Target, methylated-DNA--protein-cysteine methyltransferase: MDLILFDTPLGLMGLEEEDGALVSLRLPGQPMPRIACHETPLLTEGKRQVLEYLAGQRRVFDLPLAPRGTEFYRSVWRALEEIPYGETRSYRDIAQAVGRPKAVRAVGQANHNNPIPIIIPCHRVVGVNGSLTGYAGGLDMKKHLLRLEAGVVEGKER

Starting minibinder: MSRAERRARRRFRRRMKRRMLRVVRRVERIMRRRGASEDEIDDRIVDRVYAALMEDLSSDDKADLNAALAEWYAELEAQ

Predicted complex (target, then binder):
């Protein structure tokens, strides 16, 4: 288990790896693990990609991920990864994608408990009618990430 | 894990399940009376259950409860 903490324009973040894959990203305001920091090549690369994304310079992450959770939670998180940059989905859309169309509330719970936010794009799941629902980093961060992505897509279309 | 720790964990989960169900029933009743769609109700339940159960928990209790919540929602789905 290795951890780095790093500054971003949004505040301090933490990134953890185990056995050559990322297992957690901690957002500003979340408690950080009480373990010694130890940078690795994977953590350095993960930090670089997160900073590029936040600068509007990266749309897709290329990092090995191993989020811990139930098989259902992991299936939801895999489905989140399929949401294209700048797009959004509802919880119902995700429930359908994982073959569990009645499991909307369970999908919402899985989305809330995404251990690797930003990289696994749980912020791209919104309520019906486009309403924002809860987000681990707070609604201001969710709004920021969605505005960032929309701004980049709009700029490209110009 | 000791027998006492397992019993305490089961009591905690039972207490949290009762709290989750109270939130679910209240939100469903109020919003259905107002004519909200099932999707709107589902969105509100997810947010309200998370706030009611998770906000003040330790990291260990959150991890334990997360696994249980997935099971409880799956049980409701099966009905």
């Amino acid at each position: 288990m290795d951890l780095i903490l790093f500054d971003t324009p949004l505040g301090l973040m933490g990134l953890e790896e185990e056995d050559g894959a990322l297992v957690s990203l901690r957002l500003p305001g979340q408690p950080m693990p009480r373990i010694a920091c130890h940078e690795t090549p994977l953590l350095t690369e993960g930090k670089r990609q997160v900073l590029e994304y936040l600068a509007g310079q990266r749309r897709v992450f290329d990092l090995p991920l191993a989020p811990r959770g139930t098989e259902f939670y992991r299936s939801v998180w895999r489905a989140l990864e399929e949401i294209p940059y700048g797009e959004t989905r509802s919880y119902r859309d995700i429930a359908q994608a994982v073959g569990r169309p009645k499991a909307v509330r369970a999908v919402g719970q899985a989305n809330h408990n995404n251990p690797i936010p930003i990289i696994i794009p749980c912020h791209r799941v919104v309520g019906v009618n486009g309403s924002l629902t809860g987000y681990a980093g707070g609604l201001d961060m969710k709004k920021h990430l969605l505005r960032l992505e929309a701004g980049v897509v709009e700029g490209k279309e110009r | 894990m000791s027998r006492a720790e397992r019993r305490a964990r089961r009591r905690f989960r039972r207490r949290m399940k009762r709290r989750m169900l109270r939130v679910v029933r209240r939100v469903e009743r109020i919003m259905r009376r107002r004519g909200a769609s099932e999707d709107e109700i589902d969105d509100r339940i997810v947010d309200r259950v998370y706030a009611a159960l998770m906000e003040d928990l330790s990291s260990d209790d959150k991890a334990d409860l997360n696994a249980a919540l997935a099971e409880w929602y799956a049980e409701l789905e099966a009905q």

All structures and binding effects described here are computed predictions, and none was measured in an experiment.

## Design 1

Q: What does E40G do to the starting binder?

A: Predicted binding is greatly reduced, and the model finds no reliable pose. Binder Glu40 only grazes target Val128 and Asn129, so lost contacts explain little. Flexible glycine may destabilize the binder's second helix. The starting design remains the current lead.

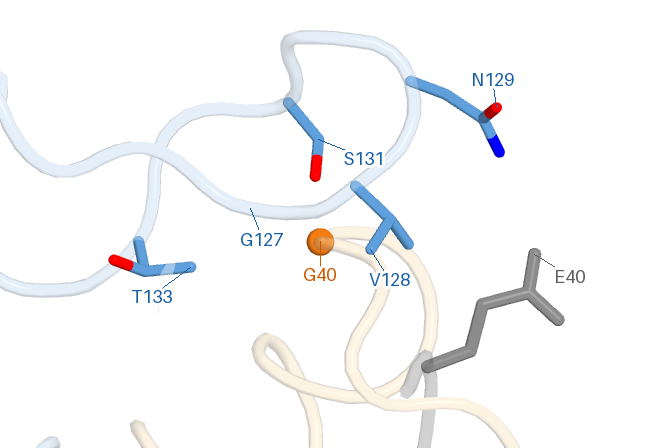
E40G laid onto the starting pose near target Val128 and Asn129, with the old side chain gray, the new one orange and target residues blue. These views use one predicted model apiece and draw its polar contacts as dashes; only those that persist from model to model count as bonds in the text.

## Design 2

Q: How does D43M+Y73F+A74L compare?

A: It is a better predicted binder and becomes the current lead. Binder Met43 gives up aspartate's hydrogen bond to the target's Val128 backbone, but keeps touching Tyr91 and Gly127 and adds Ser131 and Thr133. In the binder's third helix, Phe73 retains tyrosine's contacts with target Arg105, Ala106 and Gln109, while Leu74 reaches target Phe72 and Ala106, which alanine did not. Added nonpolar packing plausibly helps, though no single substitution can take the credit.

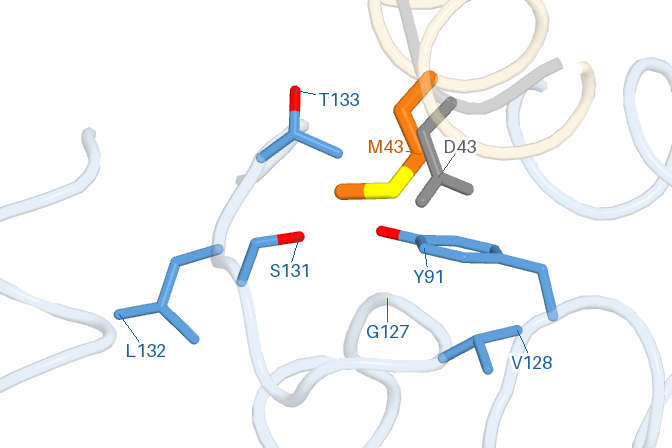
D43M beside target Tyr91, Gly127, Ser131 and Thr133.

## Design 3

Q: What follows from E77L?

A: Predicted binding is essentially unchanged, so the lead stays. Binder Leu77 still rests against target Lys102 and Ala103, but cannot make glutamate's hydrogen bonds to the backbone of target Arg105 and Ala106. Those bonds appear dispensable here.

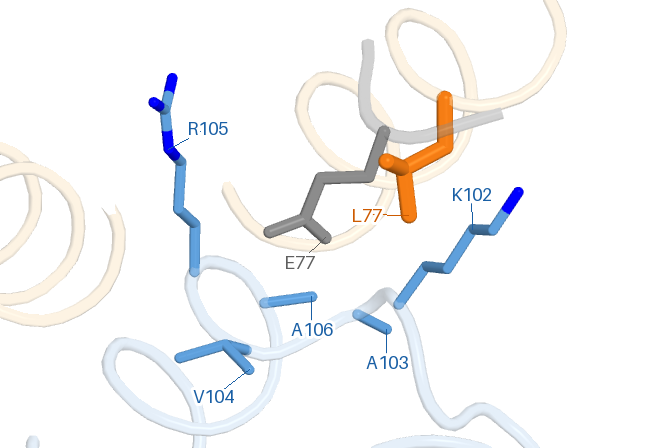
E77L beside target Lys102, Ala103, Arg105 and Ala106.

## Design 4

Q: How does D47G+M54H+E77F fare?

A: The modelled interaction gets weaker, and the lead is kept. Binder Gly47 loses aspartate's hydrogen bonds to target Thr133 and the Gly134 backbone. Binder Phe77 lies against target Arg105, giving up the Lys102 and Ala103 contacts and the backbone bonds. Either loss could matter, while binder position 54 only brushes target Asn113 before and after.

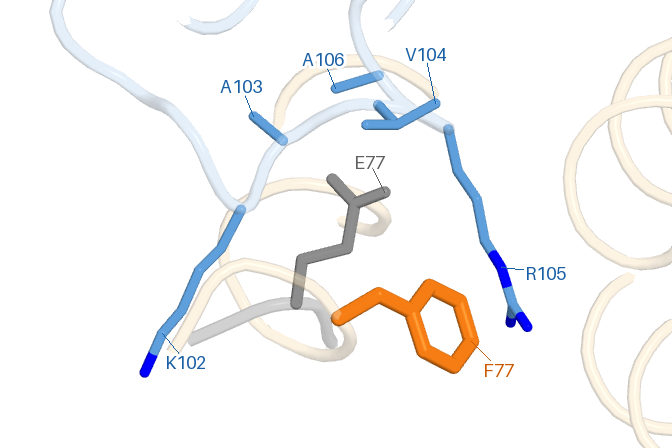
E77F near target Lys102, Ala103 and Arg105.

## Design 5

Q: What is the effect of I45D+F73Q?

A: The predicted effect is strongly negative, with no dependable pose, so both are dropped. In the lead, binder Ile45 and Phe73 both press against target Arg105. Arginine has a long hydrocarbon stem beneath its charge, and these polar replacements probably cover it poorly.

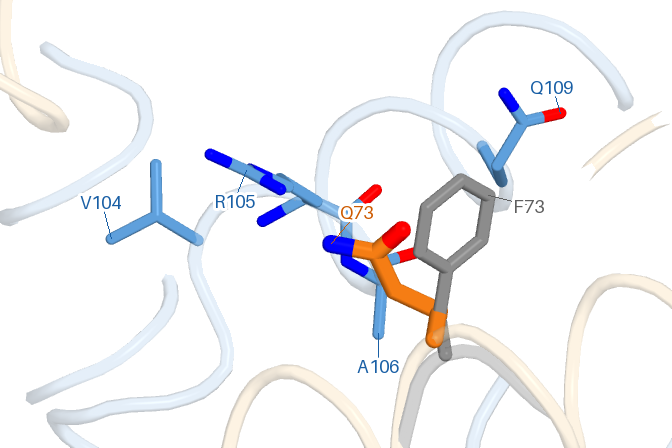
F73Q laid onto the lead's pose near target Arg105, Ala106 and Gln109.

## Design 6

Q: What happens with A70M?

A: This is a far poorer predicted binder, with no settled placement, and it is discarded. Binder Ala70 sits directly against target Tyr73. A long methionine probably does not fit there and crowds the third helix away.

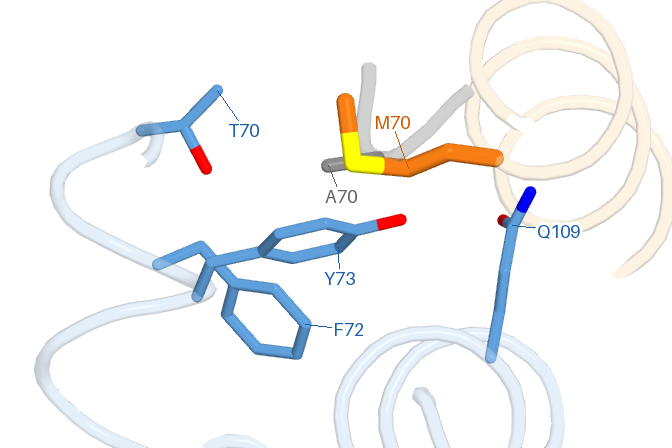
A70M near target Phe72, Tyr73 and Gln109.

## Design 7

Q: Where does M43R+Y50R+A70V leave the binder?

A: Predicted binding falls sharply, no convincing pose emerges, and the lead stands. Arginines replace binder Met43, which packs against target Tyr91, and binder Tyr50, which lies on target His112. Extra positive charge may suit this arginine-bearing target face badly. Valine also adds bulk beside target Tyr73, and this design cannot separate the three effects.

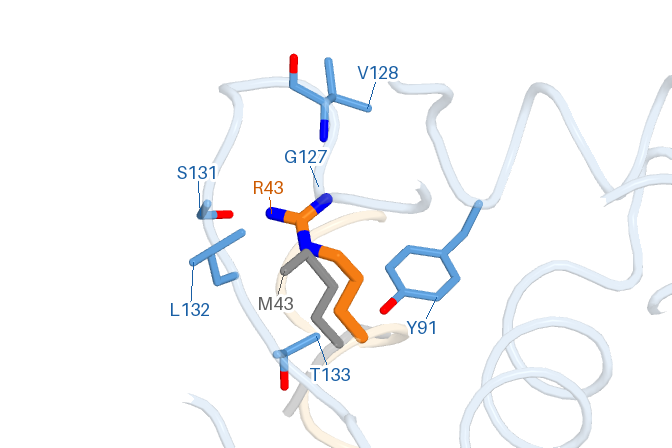
M43R laid onto the lead's pose near target Tyr91, Gly127 and Thr133.

## Design 8

Q: What comes of V46K+A67L+E77L?

A: The modelled interaction gets much weaker and the pose becomes uncertain, so nothing is kept. E77L alone was neutral, which points to the other two. Binder Val46 nestles against target Arg105 and Gly108, where lysine would bring both length and a repelling charge. That seems the likelier cause, since binder Ala67 hardly reaches target Thr70.

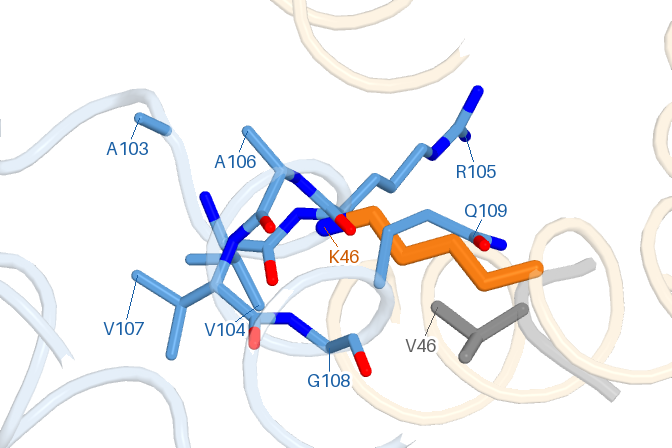
V46K laid onto the lead's pose near target Arg105, Gly108 and Gln109.

## Design 9

Q: How does V24Y+F73L+E77N perform?

A: Predicted binding is reduced, leaving the lead in place. Tyr24, in the binder's first helix, gains packing and a hydrogen bond with target Arg105. However, binder Leu73 loses that arginine, and binder Asn77 keeps only target Ala103. The losses along the third helix may outweigh the gain.

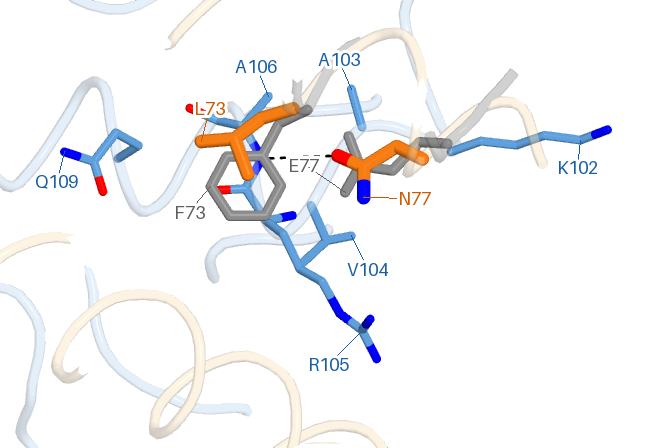
E77N+F73L near target Ala103, Arg105, Ala106 and Gln109.

## Design 10

Q: What does D39N+D42L+A70I bring?

A: A large drop in predicted binding, without a trustworthy pose, so the lead is retained. Binder Asp42 forms a salt bridge with target Arg105, which leucine cannot do, and binder Asp39 hydrogen-bonds to the target's Val128 backbone. Removing both negative charges could be costly, as could wedging isoleucine against target Tyr73.

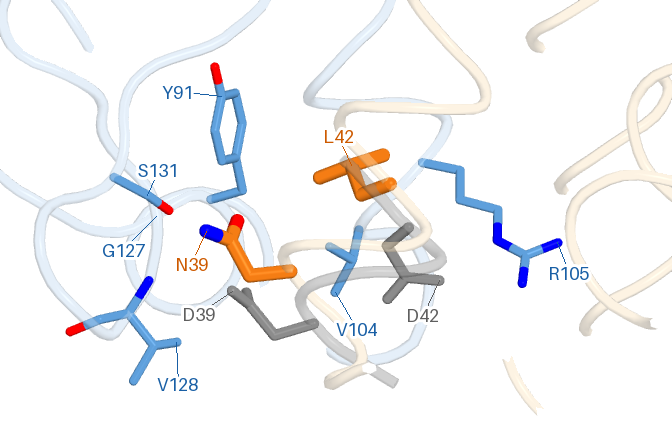
D42L+D39N laid onto the lead's pose near target Val104, Arg105 and Val128.

## Design 11

Q: How does F73M+E77D compare with the lead?

A: It is a poorer predicted binder and is set aside. Binder Asp77 actually adds contacts, hydrogen-bonding to the backbone of target Val104 as well as Arg105 and Ala106. Binder Met73 keeps target Ala106 and Gln109 but loses Arg105. A flat aromatic ring may suit this surface better than a flexible chain.

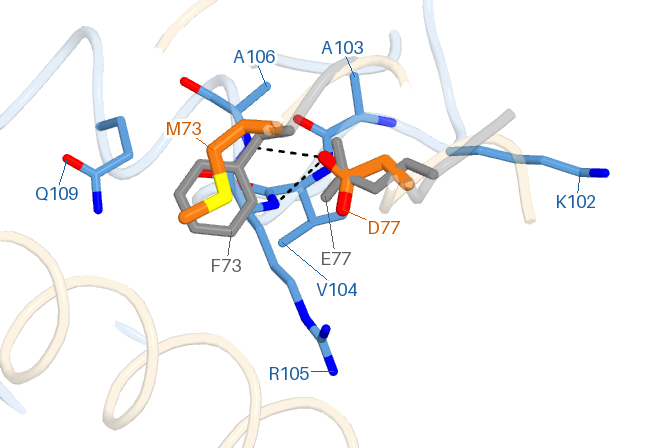
E77D+F73M near target Val104, Arg105, Ala106 and Gln109.

## Design 12

Q: What does D47L do by itself?

A: Its predicted effect is strongly negative, and aspartate stays. Binder Leu47 touches target Gly134 but cannot make the hydrogen bonds to Thr133 and the Gly134 backbone. Nearby, binder Asp39 and Met43 also lose contacts with the target's Val128 and Gly127. This loop seems to favor a small polar partner.

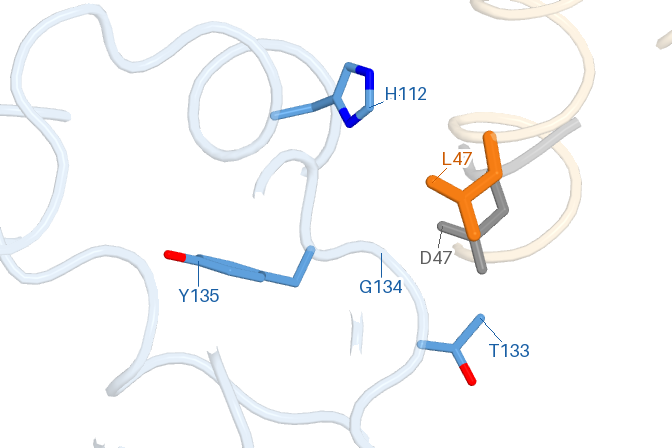
D47L beside target His112, Thr133 and Gly134.

## Design 13

Q: What results from V46D+Y50G+E77W?

A: The modelled interaction gets far weaker, with no clear binding arrangement, and the lead holds. Binder Asp46 puts a charge where valine packed against target Arg105 and Gly108. Binder Gly50 removes the ring lying on target His112 and may loosen the helix, while binder Trp77 adds bulk by target Lys102 and Ala103. Any of these could contribute.

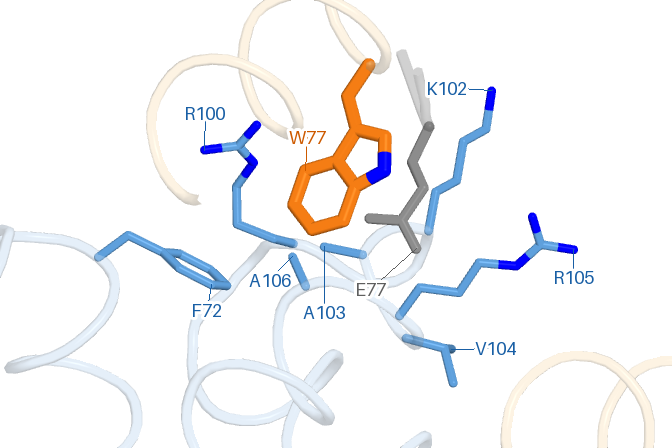
E77W laid onto the lead's pose near target Lys102, Ala103 and Arg105.

## Design 14

Q: What is the outcome of E28R?

A: Predicted binding is greatly reduced and no pose is well supported, so glutamate is kept. Glu28, in the binder's first helix, forms a salt bridge with target Arg105. Reversing its charge probably turns attraction into repulsion, especially with binder Arg32 already close by.

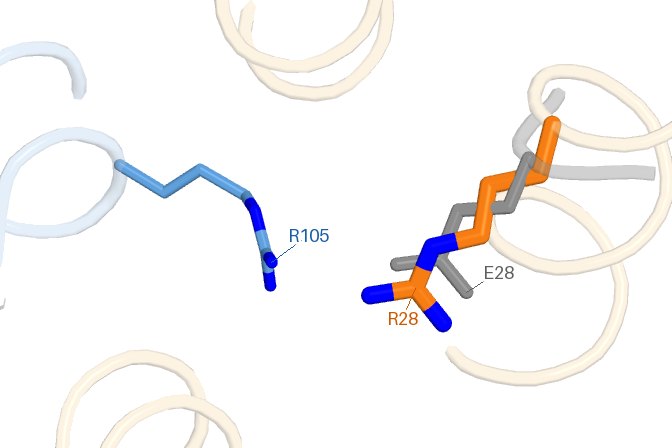
E28R beside target Arg105.

## Design 15

Q: How does M54R+F73L+L74F turn out?

A: It is a much poorer predicted binder and is not carried forward. Binder Phe74 meets target Arg100 instead of Phe72 and Ala106, and binder Arg54 finds no lasting partner. Binder Leu73 keeps all three of phenylalanine's contacts this time, so the lost packing at position 74 is a plausible, unproven cause.

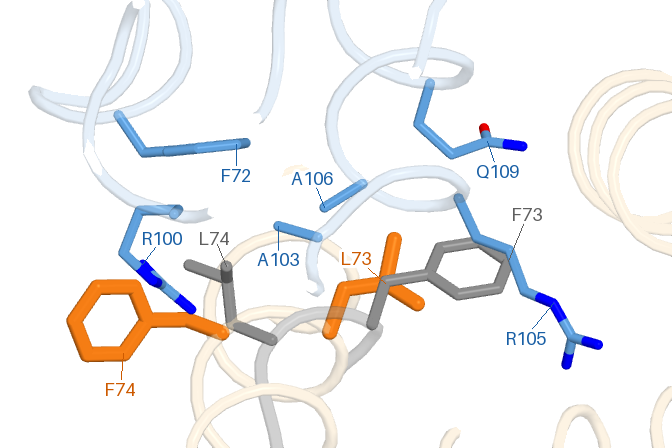
F73L+L74F near target Phe72, Arg100, Arg105 and Ala106.

## Design 16

Q: What about I45V+L76E?

A: Predicted binding is improved, making this the current lead. Binder Val45 packs against target Arg105 as isoleucine did, and binder position 76 has no persistent contact before or after. Binder Asp39 trades its bond to the target's Val128 backbone for a salt bridge with Arg92. The contacts do not clearly explain the gain, though extra negative charge may complement this positive surface.

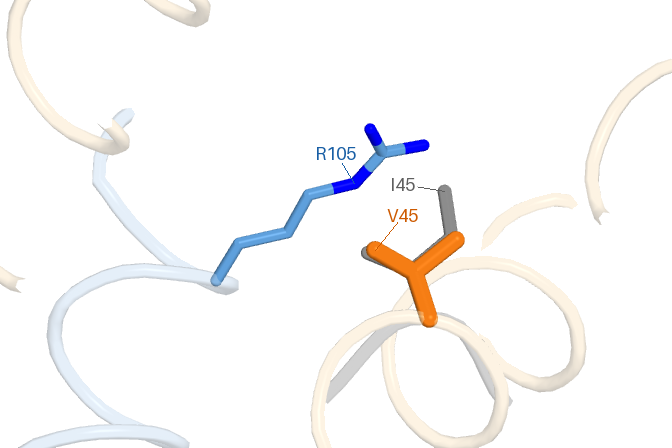
I45V beside target Arg105.

## Design 17

Q: What does Y50F+L69K+L74E do?

A: The predicted effect is heavily negative, with no credible pose, and the lead is unchanged. Binder Leu69 packs against target Gln109, and binder Leu74 against target Phe72 and Ala106. Burying charges at these sites is probably more disruptive than removing a hydroxyl from binder Tyr50 beside target His112.

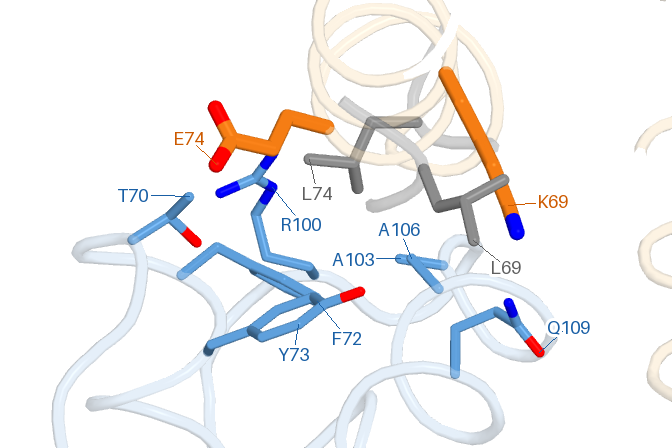
L74E+L69K laid onto the lead's pose near target Phe72, Ala106 and Gln109.

## Design 18

Q: How does Y50N fare?

A: The modelled interaction gets stronger, and this becomes the current lead. Binder Asn50 gives up tyrosine's packing on target His112 and hydrogen-bonds to target Gln109 instead. A compact amide appears to suit this polar spot better than a large ring.

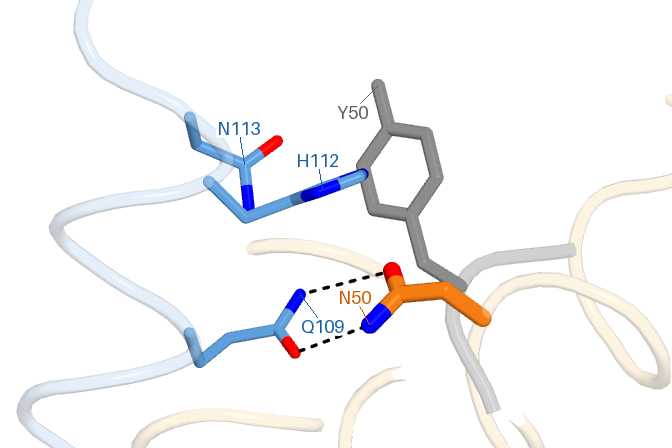
Y50N near target Gln109, His112 and Asn113.

## Design 19

Q: What happens with A70V alone?

A: Predicted binding is about the same, so alanine is retained. Binder Val70 keeps the contact with target Tyr73 and adds Phe72 and Gln109, to no clear benefit. In this lead, the site seems to accept modest growth, whereas the longer methionine fared badly earlier.

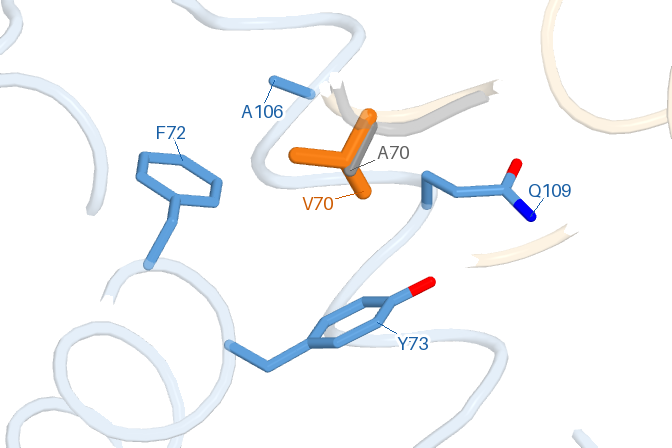
A70V beside target Phe72, Tyr73 and Gln109.

## What this target wants

The best design overall is design 18, carrying D43M+I45V+Y50N+Y73F+A74L+L76E. It is a far better predicted binder than the start, with a confidently modelled interface.

Final sequence: MSRAERRARRRFRRRMKRRMLRVVRRVERIMRRRGASEDEIDMRVVDRVNAALMEDLSSDDKADLNAALAEWFLEEEAQ

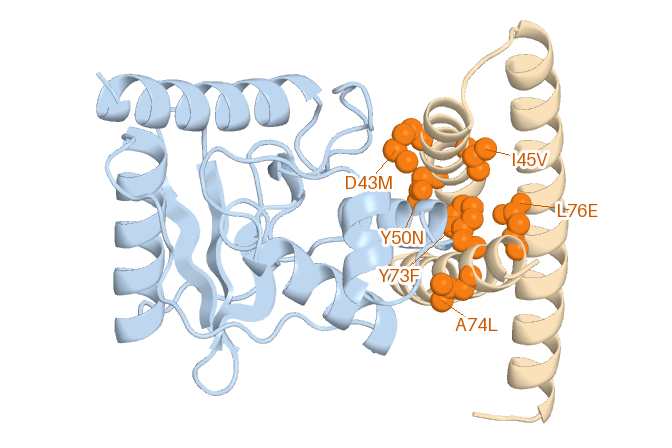
The final complex, with the target pale blue, the binder pale orange and side chains that differ from the start as orange spheres.

The predictions favor surrounding target Arg105 with both acids and nonpolar packing. Binder Glu28, Asp42 and, in the final model, Glu76 form salt bridges with it, while binder Val45, Val46 and aromatic Phe73 pack against it.

Further out, they favor nonpolar binder side chains: Met43 on target Tyr91 and Thr133, Leu69 on target Gln109, Leu74 on target Phe72 and Ala106, and a small alanine or valine at 70 against target Tyr73. Several of these preferences rest on combined substitutions.

Polar partners complete the modelled interface. Binder Asp39 pairs with target Arg92, and binder Asn50 and Asn66 hydrogen-bond to target Gln109. Binder Asp47 is worth keeping although it shows no steady contact in the final model, while position 77 accepts glutamate or leucine.

The predictions argue against positive charge near target Arg105, charges at the binder's nonpolar packing sites, glycine in its second helix, leucine at binder position 47 and a long side chain at 70.